Designing a minibinder against a metagenomic tail protein

A tryptophan in a loop, just past the end of a beta strand, is the most distinctive residue of this site. The target is a tail protein known from metagenomes, and the sequence used may be just one of its domains. The binder is a 93-residue minibinder. Every structure and every effect on binding described here is a computational prediction, not a measurement.

Target sequence: MPIQDAPDGTLWTQIVDVVVDIPVPGAPAHETAVTKLARLATSSTSYGTVVSWTVTAAKIGVLRFVEMESDNYSKTRFQLTITGIVQFTDIQIESSLTLEWPDVKLAAAAVVLLEAKSSDGTAINVDGDILGKEVG

Starting binder sequence: HHPPEPPSVRIVVPVRDPEERELFQEFLDQAPSVPTEDEYRAWVRDQLRKRRSSSGASPDELEQIARLFEMIVELIFQFQENGFGPEVVFREQ

The predicted pose of the binder on its target:
Amino acid sequence: MPIQDAPDGTLWTQIVDVVVDIPVPGAPAHETAVTKLARLATSSTSYGTVVSWTVTAAKIGVLRFVEMESDNYSKTRFQLTITGIVQFTDIQIESSLTLEWPDVKLAAAAVVLLEAKSSDGTAINVDGDILGKEVG
Amino acid sequence: HHPPEPPSVRIVVPVRDPEERELFQEFLDQAPSVPTEDEYRAWVRDQLRKRRSSSGASPDELEQIARLFEMIVELIFQFQENGFGPEVVFREQ
Repeated sequence: MPIQDAPDGTLWTQIVDVVVDIPVPGAPAHETAVTKLARLATSSTSYGTVVSWTVTAAKIGVLRFVEMESDNYSKTRFQLTITGIVQFTDIQIESSLTLEWPDVKLAAAAVVLLEAKSSDGTAINVDGDILGKEVG
Repeated sequence: HHPPEPPSVRIVVPVRDPEERELFQEFLDQAPSVPTEDEYRAWVRDQLRKRRSSSGASPDELEQIARLFEMIVELIFQFQENGFGPEVVFREQ
């Protein structure tokens, strides 16, 4: 469905409204690769952090990939939060899942947070990564 | 100034072969015509049951495909509620 130009405070307006600029006149923009890899071993039925990225102060984040996998998919539930807004919750994946954002920029201090929980207390091991860059 | 179109998020789906890709694409193309998530999930299960005897896939493979498709649909609905424009991208294994 088409999206109207007059937003009503939707999530995409809050995320996309960040313009990347080169803050250092006469010099190339400084880019730093972001590669966050982490593992969560848990039996908790409450969400715990698998991996997170907080965009560095004074930088613009460029989000590219979030990938997740588990050693027990039927007992694992995922939640992804970007800038405090839940993107999905209670998702069971069936194999490793890759999510890609081709055109998303994040303000300084924005947080990308991947979380997981056990659905029934069974011990699980969850791996996740967040890939992108910071510019500034 | 007007805000831009909603940003895309690509749900990358591994598929085994072109036949599996076409099956998922067919179901995705029909998703917007279903009035509720529960009714859509029931429709998907009915379609897979109907295709069971005309497919070379075993019952276990069809159930696995059904679960993967239900995951994709759930992600689409949740991303749409949260302002991203979800797209499905197939990657052959």

That tryptophan is the target's Trp101. The strand before it, Leu97 to Glu100, pairs with the binder's first strand through backbone hydrogen bonds. The binder's third helix lies along target residues Val86 to Glu94, a stretch of strand and loop. Each mutant is made from, and compared with, the reference: the best design so far, initially the starting binder. Substitutions always refer to the binder.

1. Pro3Ile + Pro7Trp + Leu75Val. Pro3 has no steady contact, Pro7 rests on target Val16, and Leu75, in the third helix, packs against target Phe88, Ile91 and Leu97. Predicted binding is greatly reduced. The binder shifts, with Trp7 meeting target Ile82, Val104 and Leu106 and Ile3 still finding no partner. Val75 keeps only Ile91, and binder Phe84 leaves target Ile15 and Trp101. Valine may be too short for this hydrophobic patch, but the bulky tryptophan could also be moving the binder.

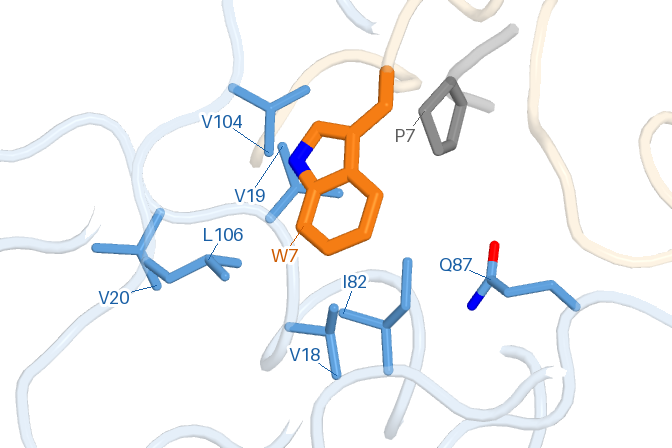
Pro7Trp, with the old side chain in gray, the new one in orange and target residues, including Ile82, Val104 and Leu106, in blue. Each close-up shows one of several predicted models, with close polar atoms joined by dashes; the text goes by what most predictions agree on, which may be fewer bonds.

2. Met71Phe + Phe79Trp + Gly83Trp. In the third helix, Met71 touches target Ile93, and Phe79 touches Gln87, Phe88 and Leu99. Gly83, in the following loop, only grazes target Leu11 and Trp12. The mutant's predicted binding is sharply reduced, and the model cannot place it reliably. Three larger aromatic side chains may crowd the interface, though none can be blamed individually.

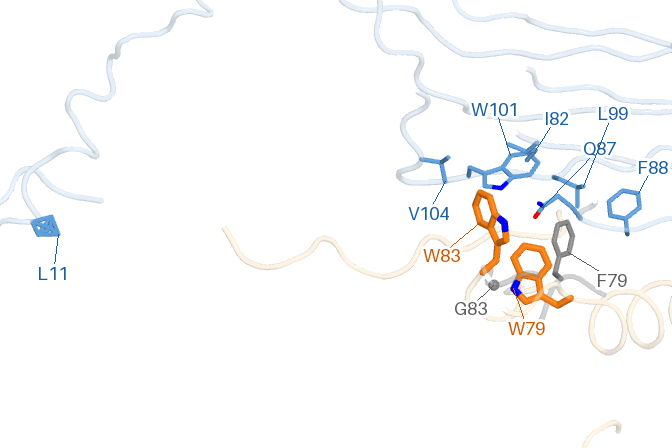
Phe79Trp and Gly83Trp, shown with target residues including Gln87, Phe88, Leu99 and Trp101.

3. Met71Asn. This changes only the methionine that lies against target Ile93. Predicted binding is improved, and the mutant becomes the reference. Asn71 packs against target Gln92 and hydrogen-bonds to its backbone and to Glu94, while binder Val12 gains contact with target Glu100. This target loop offers polar groups that a short amide can engage and methionine largely cannot, which probably explains the gain.

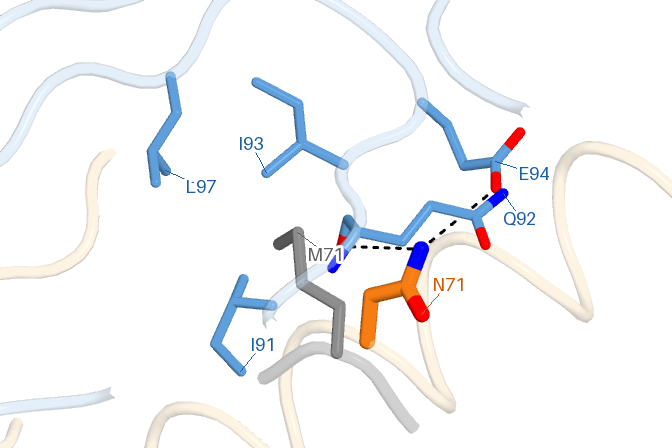
Met71Asn beside target Gln92, Ile93 and Glu94.

4. Ile11Leu. Ile11 sits in the binder's first strand and packs against target Leu99. Exchanging it for its isomer leaves predicted binding reduced. Leu11 still reaches Leu99, although binder Phe84 loses target Val104. The local contacts explain little, but isoleucine branches at its beta carbon, which favors a strand conformation, and leucine may support the pairing less well.

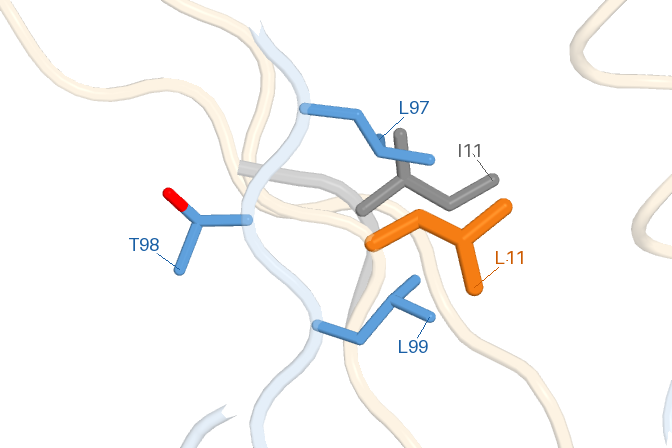
Ile11Leu with target Leu97, Thr98 and Leu99.

5. Gln78Glu. From the third helix, Gln78 packs on target Phe88 and hydrogen-bonds to the backbone of Thr89. The result is reduced predicted binding. Glu78 keeps the packing but loses the hydrogen bond, and the binder shifts. Binder Asn71 loses its packing on target Gln92 and its bond to Glu94, and binder Phe84 loses Val104. Glutamate has nearly glutamine's shape but lacks the amide donor, so the missing bond is a likely cause.

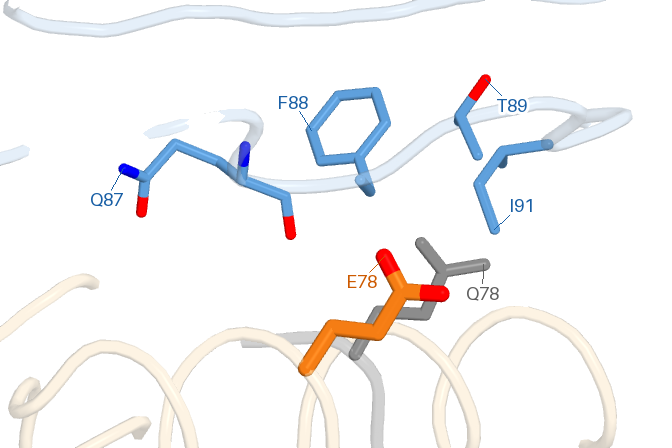
Gln78Glu with target Gln87, Phe88, Thr89 and Ile91.

6. Val12Tyr. Val12 pairs backbone to backbone with target Thr98 and touches both Thr98 and Glu100. Predicted binding is essentially unchanged, so the reference stands. Tyr12 preserves those contacts and adds a hydrogen bond to Glu100, while binder Arg91 loses its salt bridge to that same glutamate. One polar contact seems to have been traded for another.

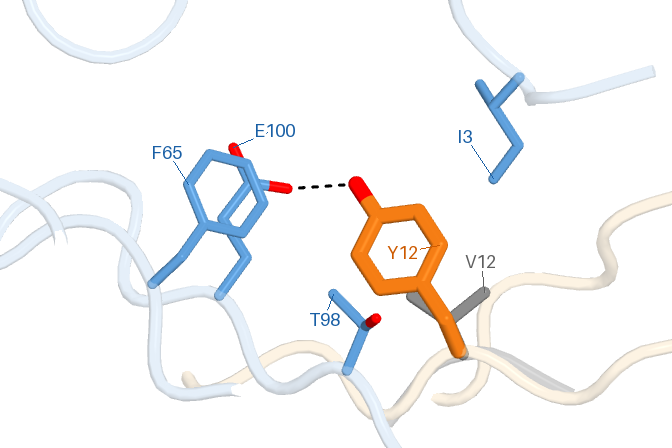
Val12Tyr near target Thr98 and Glu100, with the old binder laid onto the new pose.

7. Val12Leu + Gln78Thr + Phe84Asn. Val12 pairs with target Thr98, Gln78 engages Phe88 and Thr89, and the loop residue Phe84 packs against target Ile82, Gln87, Trp101 and Val104. Predicted binding is heavily reduced, with no dependable arrangement of the complex. Removing the ring from a largely hydrophobic cluster and shortening a hydrogen-bonding side chain are both plausible causes, but their effects cannot be separated from each other or from that of Leu12.

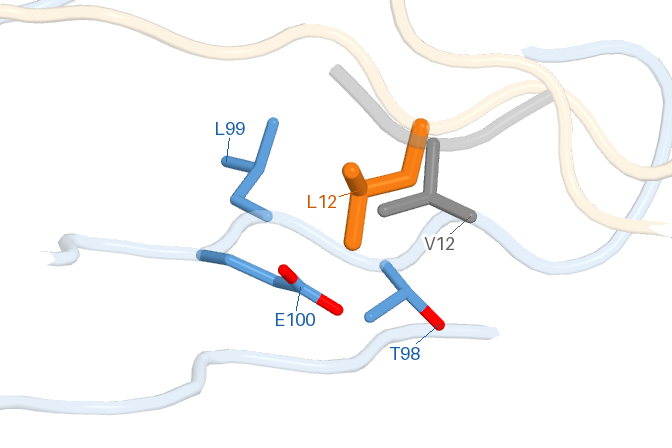
Val12Leu near target Thr98, Leu99 and Glu100, with the mutant laid onto the earlier design's pose.

8. Ile11Arg. The strand residue facing target Leu99 becomes long and positively charged. Here predicted binding is greatly reduced, and the model settles on no convincing complex. A charge is probably costly against a leucine, and arginine also lacks isoleucine's beta branch.

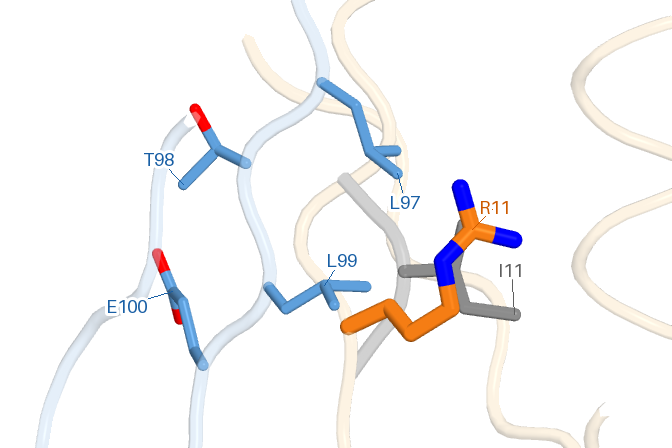
Ile11Arg near target Leu97 to Glu100, with the mutant laid onto the earlier design's pose.

9. Gln78Val. A small hydrophobic residue replaces the glutamine that touches target Phe88 and bonds to the Thr89 backbone. Predicted binding is reduced. Val78 retains only the Phe88 contact, and binder Asn71 and Phe84 suffer the same losses as in mutant 5. Two chemically different substitutions thus give one pattern, suggesting that the bond to Thr89 helps seat the whole helix.

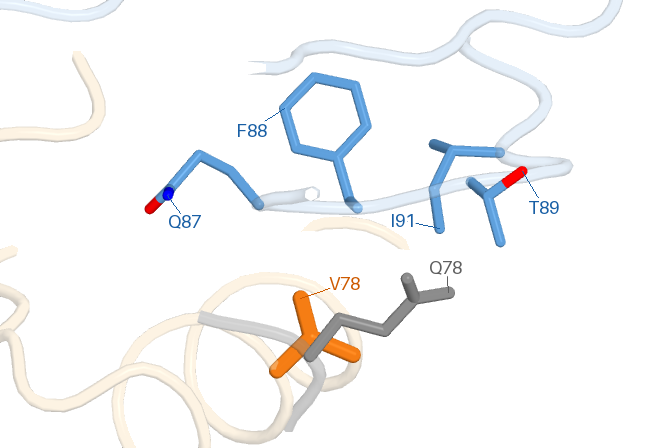
Gln78Val with target Gln87, Phe88, Thr89 and Ile91.

10. Ser8Pro. Ser8, at the beginning of the first strand, lies against target Pro102. This substitution leaves predicted binding about unchanged, and it is not carried forward. Pro8 keeps the contact, and binder Phe84 picks up target Trp12. Proline has no backbone NH and often disrupts strands, but it may be tolerated here because it precedes the paired segment.

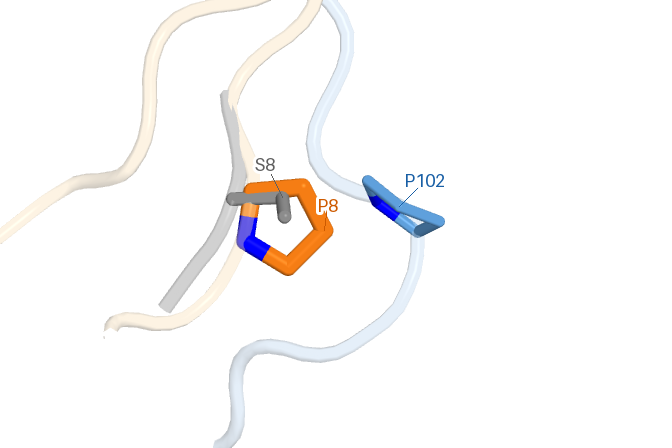
Ser8Pro beside target Pro102.

11. Pro4Tyr + Arg67Tyr + Asn82His. Pro4 just brushes target Trp12. In the third helix, Arg67 forms a salt bridge with target Glu94, and Asn82 packs on Gln87 and bonds to its backbone. Together the substitutions give strongly reduced predicted binding. The pose changes, Tyr4 finds no lasting contact, and binder Phe84 loses target Val104. His82 packs on and bonds to both Val86 and Gln87, whereas Tyr67 touches Glu94 with no charge to pair with it. The lost salt bridge is a reasonable suspect, although it is not tested alone.

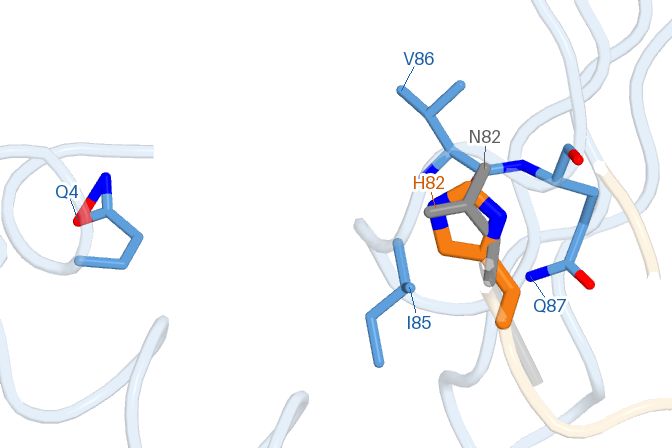
Asn82His with target Ile85, Val86 and Gln87.

12. Ile11Asn. The side chain packed against target Leu99 becomes a small, neutral amide. Predicted binding is severely reduced, and the binder's placement is uncertain. Charge therefore cannot be the only problem at this position. Taken with leucine and arginine, the result suggests that hydrophobicity matters most and that isoleucine's shape adds something further.

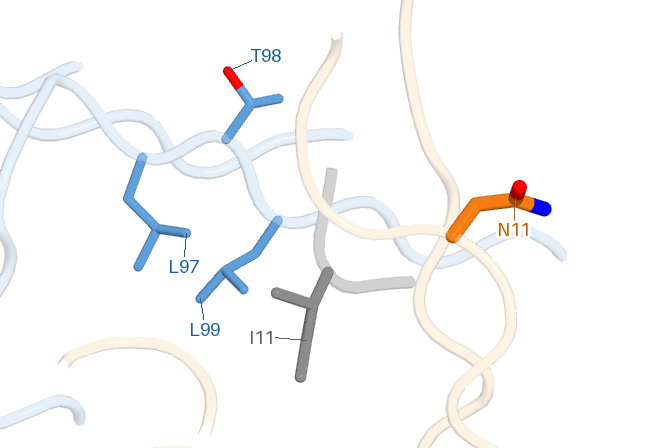
Ile11Asn near target Leu97, Thr98 and Leu99, with the mutant laid onto the earlier design's pose.

13. Val9Ala. Val9 projects from the first strand onto target Trp101. With two methyl groups removed, predicted binding is reduced. Ala9 still touches the tryptophan, but the binder moves: its Ser8 loses target Pro102, and its Phe84 loses both Trp101 and Val104. Valine's bulk probably helps hold this cluster together.

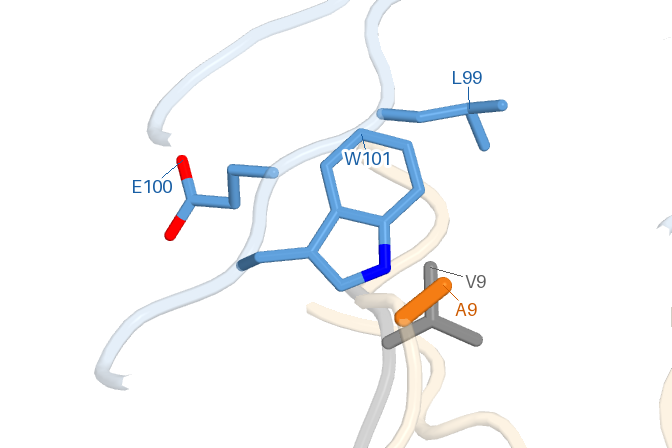
Val9Ala with target Leu99, Glu100 and Trp101.

14. Asn82Tyr. At the end of the third helix, Asn82 packs on target Gln87 and hydrogen-bonds to its backbone. Predicted binding is reduced by a wide margin. Tyr82 spreads across target Ile85, Val86 and Gln87 without making that bond. As the binder shifts, its Ser8 loses target Pro102, Asn71 loses its bond to Glu94, and Phe84 loses Val104. Wider packing apparently cannot replace a compact polar group matched to the target's backbone.

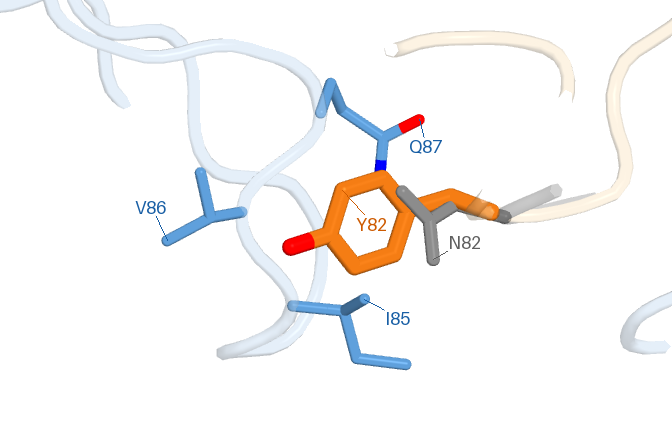
Asn82Tyr near target Ile85, Val86 and Gln87, with the old binder laid onto the new pose.

15. Val12Ile + Glu70Asn + Phe79Leu. Val12 pairs with target Thr98 and touches Glu100, Glu70 in the third helix has no steady contact, and Phe79 packs on target Gln87, Phe88 and Leu99. Predicted binding is improved, and all three substitutions pass into the new reference. The binder resettles, with Leu79 now against target Trp101 and binder Ser8 gaining a backbone hydrogen bond to Asp103. Ile12 keeps the Thr98 pairing but lets go of Glu100, and Asn70 stays off the target. The smaller leucine may allow a better fit, and removing a negative charge may help near an acidic site, but the credit belongs to the set.

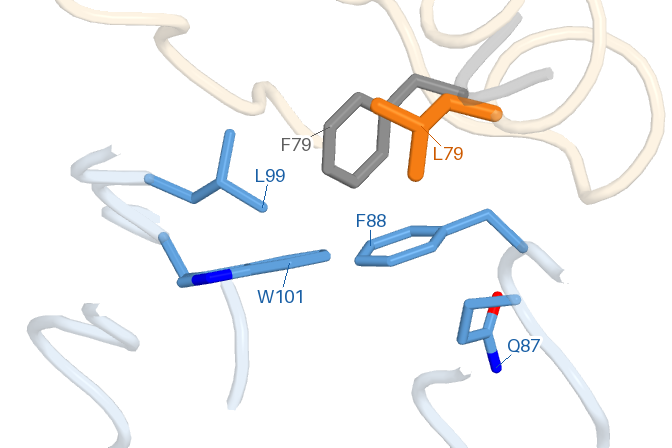
Phe79Leu with target Gln87, Phe88, Leu99 and Trp101.

16. Gly83Asn. Gly83 lies in the loop after the third helix and makes no steady contact with the target. The mutant shows reduced predicted binding. Asn83 makes none either, yet the pose shifts and binder Gln64 loses its packing and hydrogen bond at target Glu94. Direct contacts do not explain this; the loop may depend on glycine's backbone freedom.

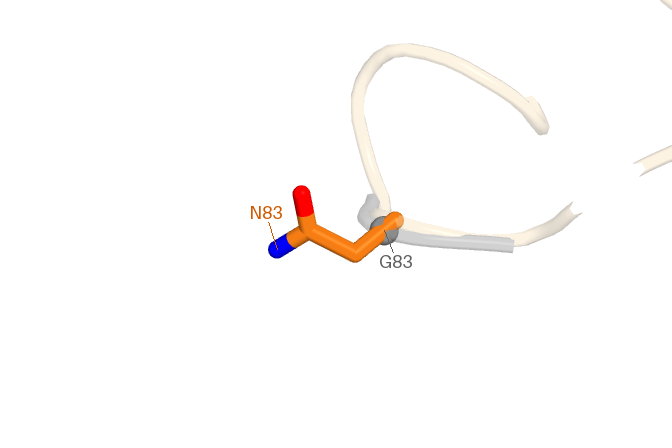
Gly83Asn, with no target residue close enough to be drawn.

17. Glu74Thr. Glu74 extends from the third helix to pack on target Ile91. Predicted binding comes out reduced. Thr74 still touches Ile91, and binder Pro7 and Phe84 gain target Pro102 while binder Ile11 gains Leu97. However, binder Ser8 loses Pro102 and its backbone bond to Asp103, and Gln64 loses its bond to the Glu94 backbone. Threonine is a poorer helix former than glutamate, which may underlie this rearrangement.

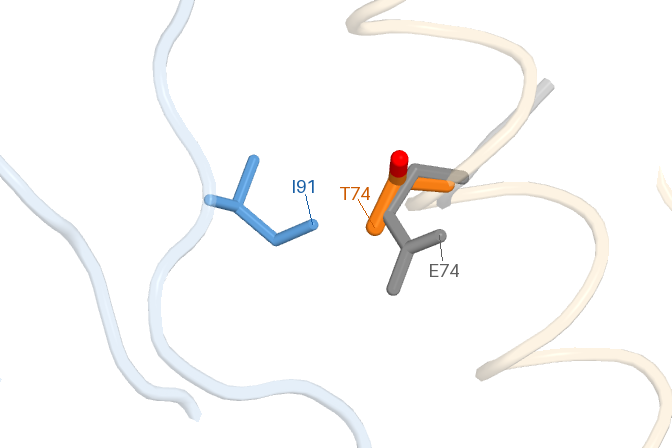
Glu74Thr beside target Ile91.

18. Pro7Ile + Gln64Phe + Leu68Gln. Pro7 makes only glancing contact with target Asp103. Gln64 and Leu68, in the third helix, both pack on target Glu94, and Gln64 also bonds to its backbone. For this combination, predicted binding is reduced. Ile7 packs on Asp103, and Phe64 and Gln68 both touch Glu94, but the hydrogen bond from position 64 is gone. Binder Ser8 also loses its backbone bond to Asp103, and Phe84 loses target Val104. Trading hydrogen bonds for hydrophobic contact with acidic residues probably costs more than it returns, though no substitution is isolated.

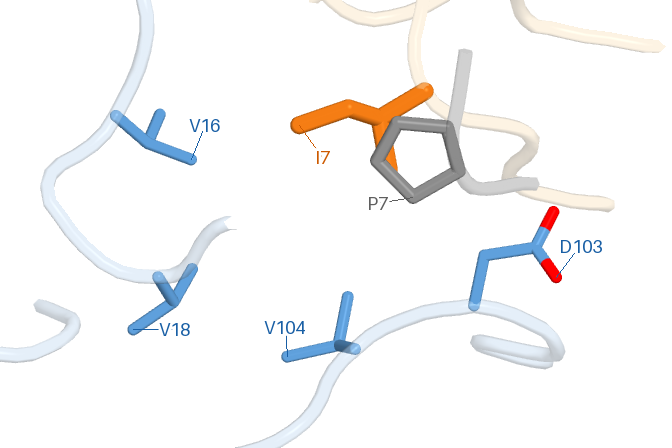
Pro7Ile near target Val16, Val18, Asp103 and Val104, with the old binder laid onto the new pose.

The best design overall is mutant 15, which differs from the start by Val12Ile + Glu70Asn + Met71Asn + Phe79Leu. Its predicted binding is greatly improved over that of the starting binder, and its interface is modelled with confidence.

Final binder sequence: HHPPEPPSVRIIVPVRDPEERELFQEFLDQAPSVPTEDEYRAWVRDQLRKRRSSSGASPDELEQIARLFNNIVELIFQLQENGFGPEVVFREQ

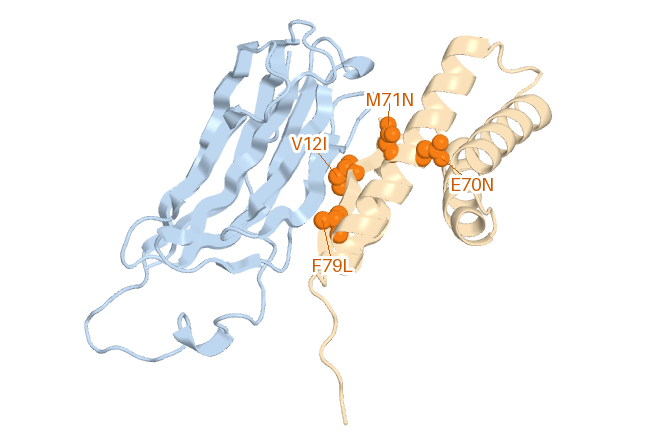
The final complex, with the target in pale blue, the binder in pale orange and the side chains that differ from the start as orange spheres.

Against this target, the predictions favor a paired strand with well-fitted hydrophobic side chains. Binder Arg10 and Ile12 make backbone bonds to target Glu100 and Thr98, and Arg10 adds a salt bridge. Position 11 does best with isoleucine against target Leu99, and position 9 prefers valine to alanine against Trp101. Binder Leu79 and Phe84 complete the cluster around that tryptophan, while Leu75 covers target Phe88 and Ile91, although these three are changed only in combinations. Positions 8 and 12 look more tolerant, accepting proline and tyrosine respectively in an earlier reference.

Along the helix, the predictions favor amides that reach the target's backbone: binder Asn71 to Gln92, Gln78 to Thr89, and Asn82 to Val86 and Gln87. With less direct evidence, they also support binder Gln64 and Arg67 at target Glu94. They favor keeping binder Glu74 over threonine and Gly83 over asparagine. The changes they argue against are polar or charged residues facing target Leu99, less bulk at binder position 9, several large aromatics added at once, and substitutions that give up a hydrogen bond to the target's backbone and leave only packing.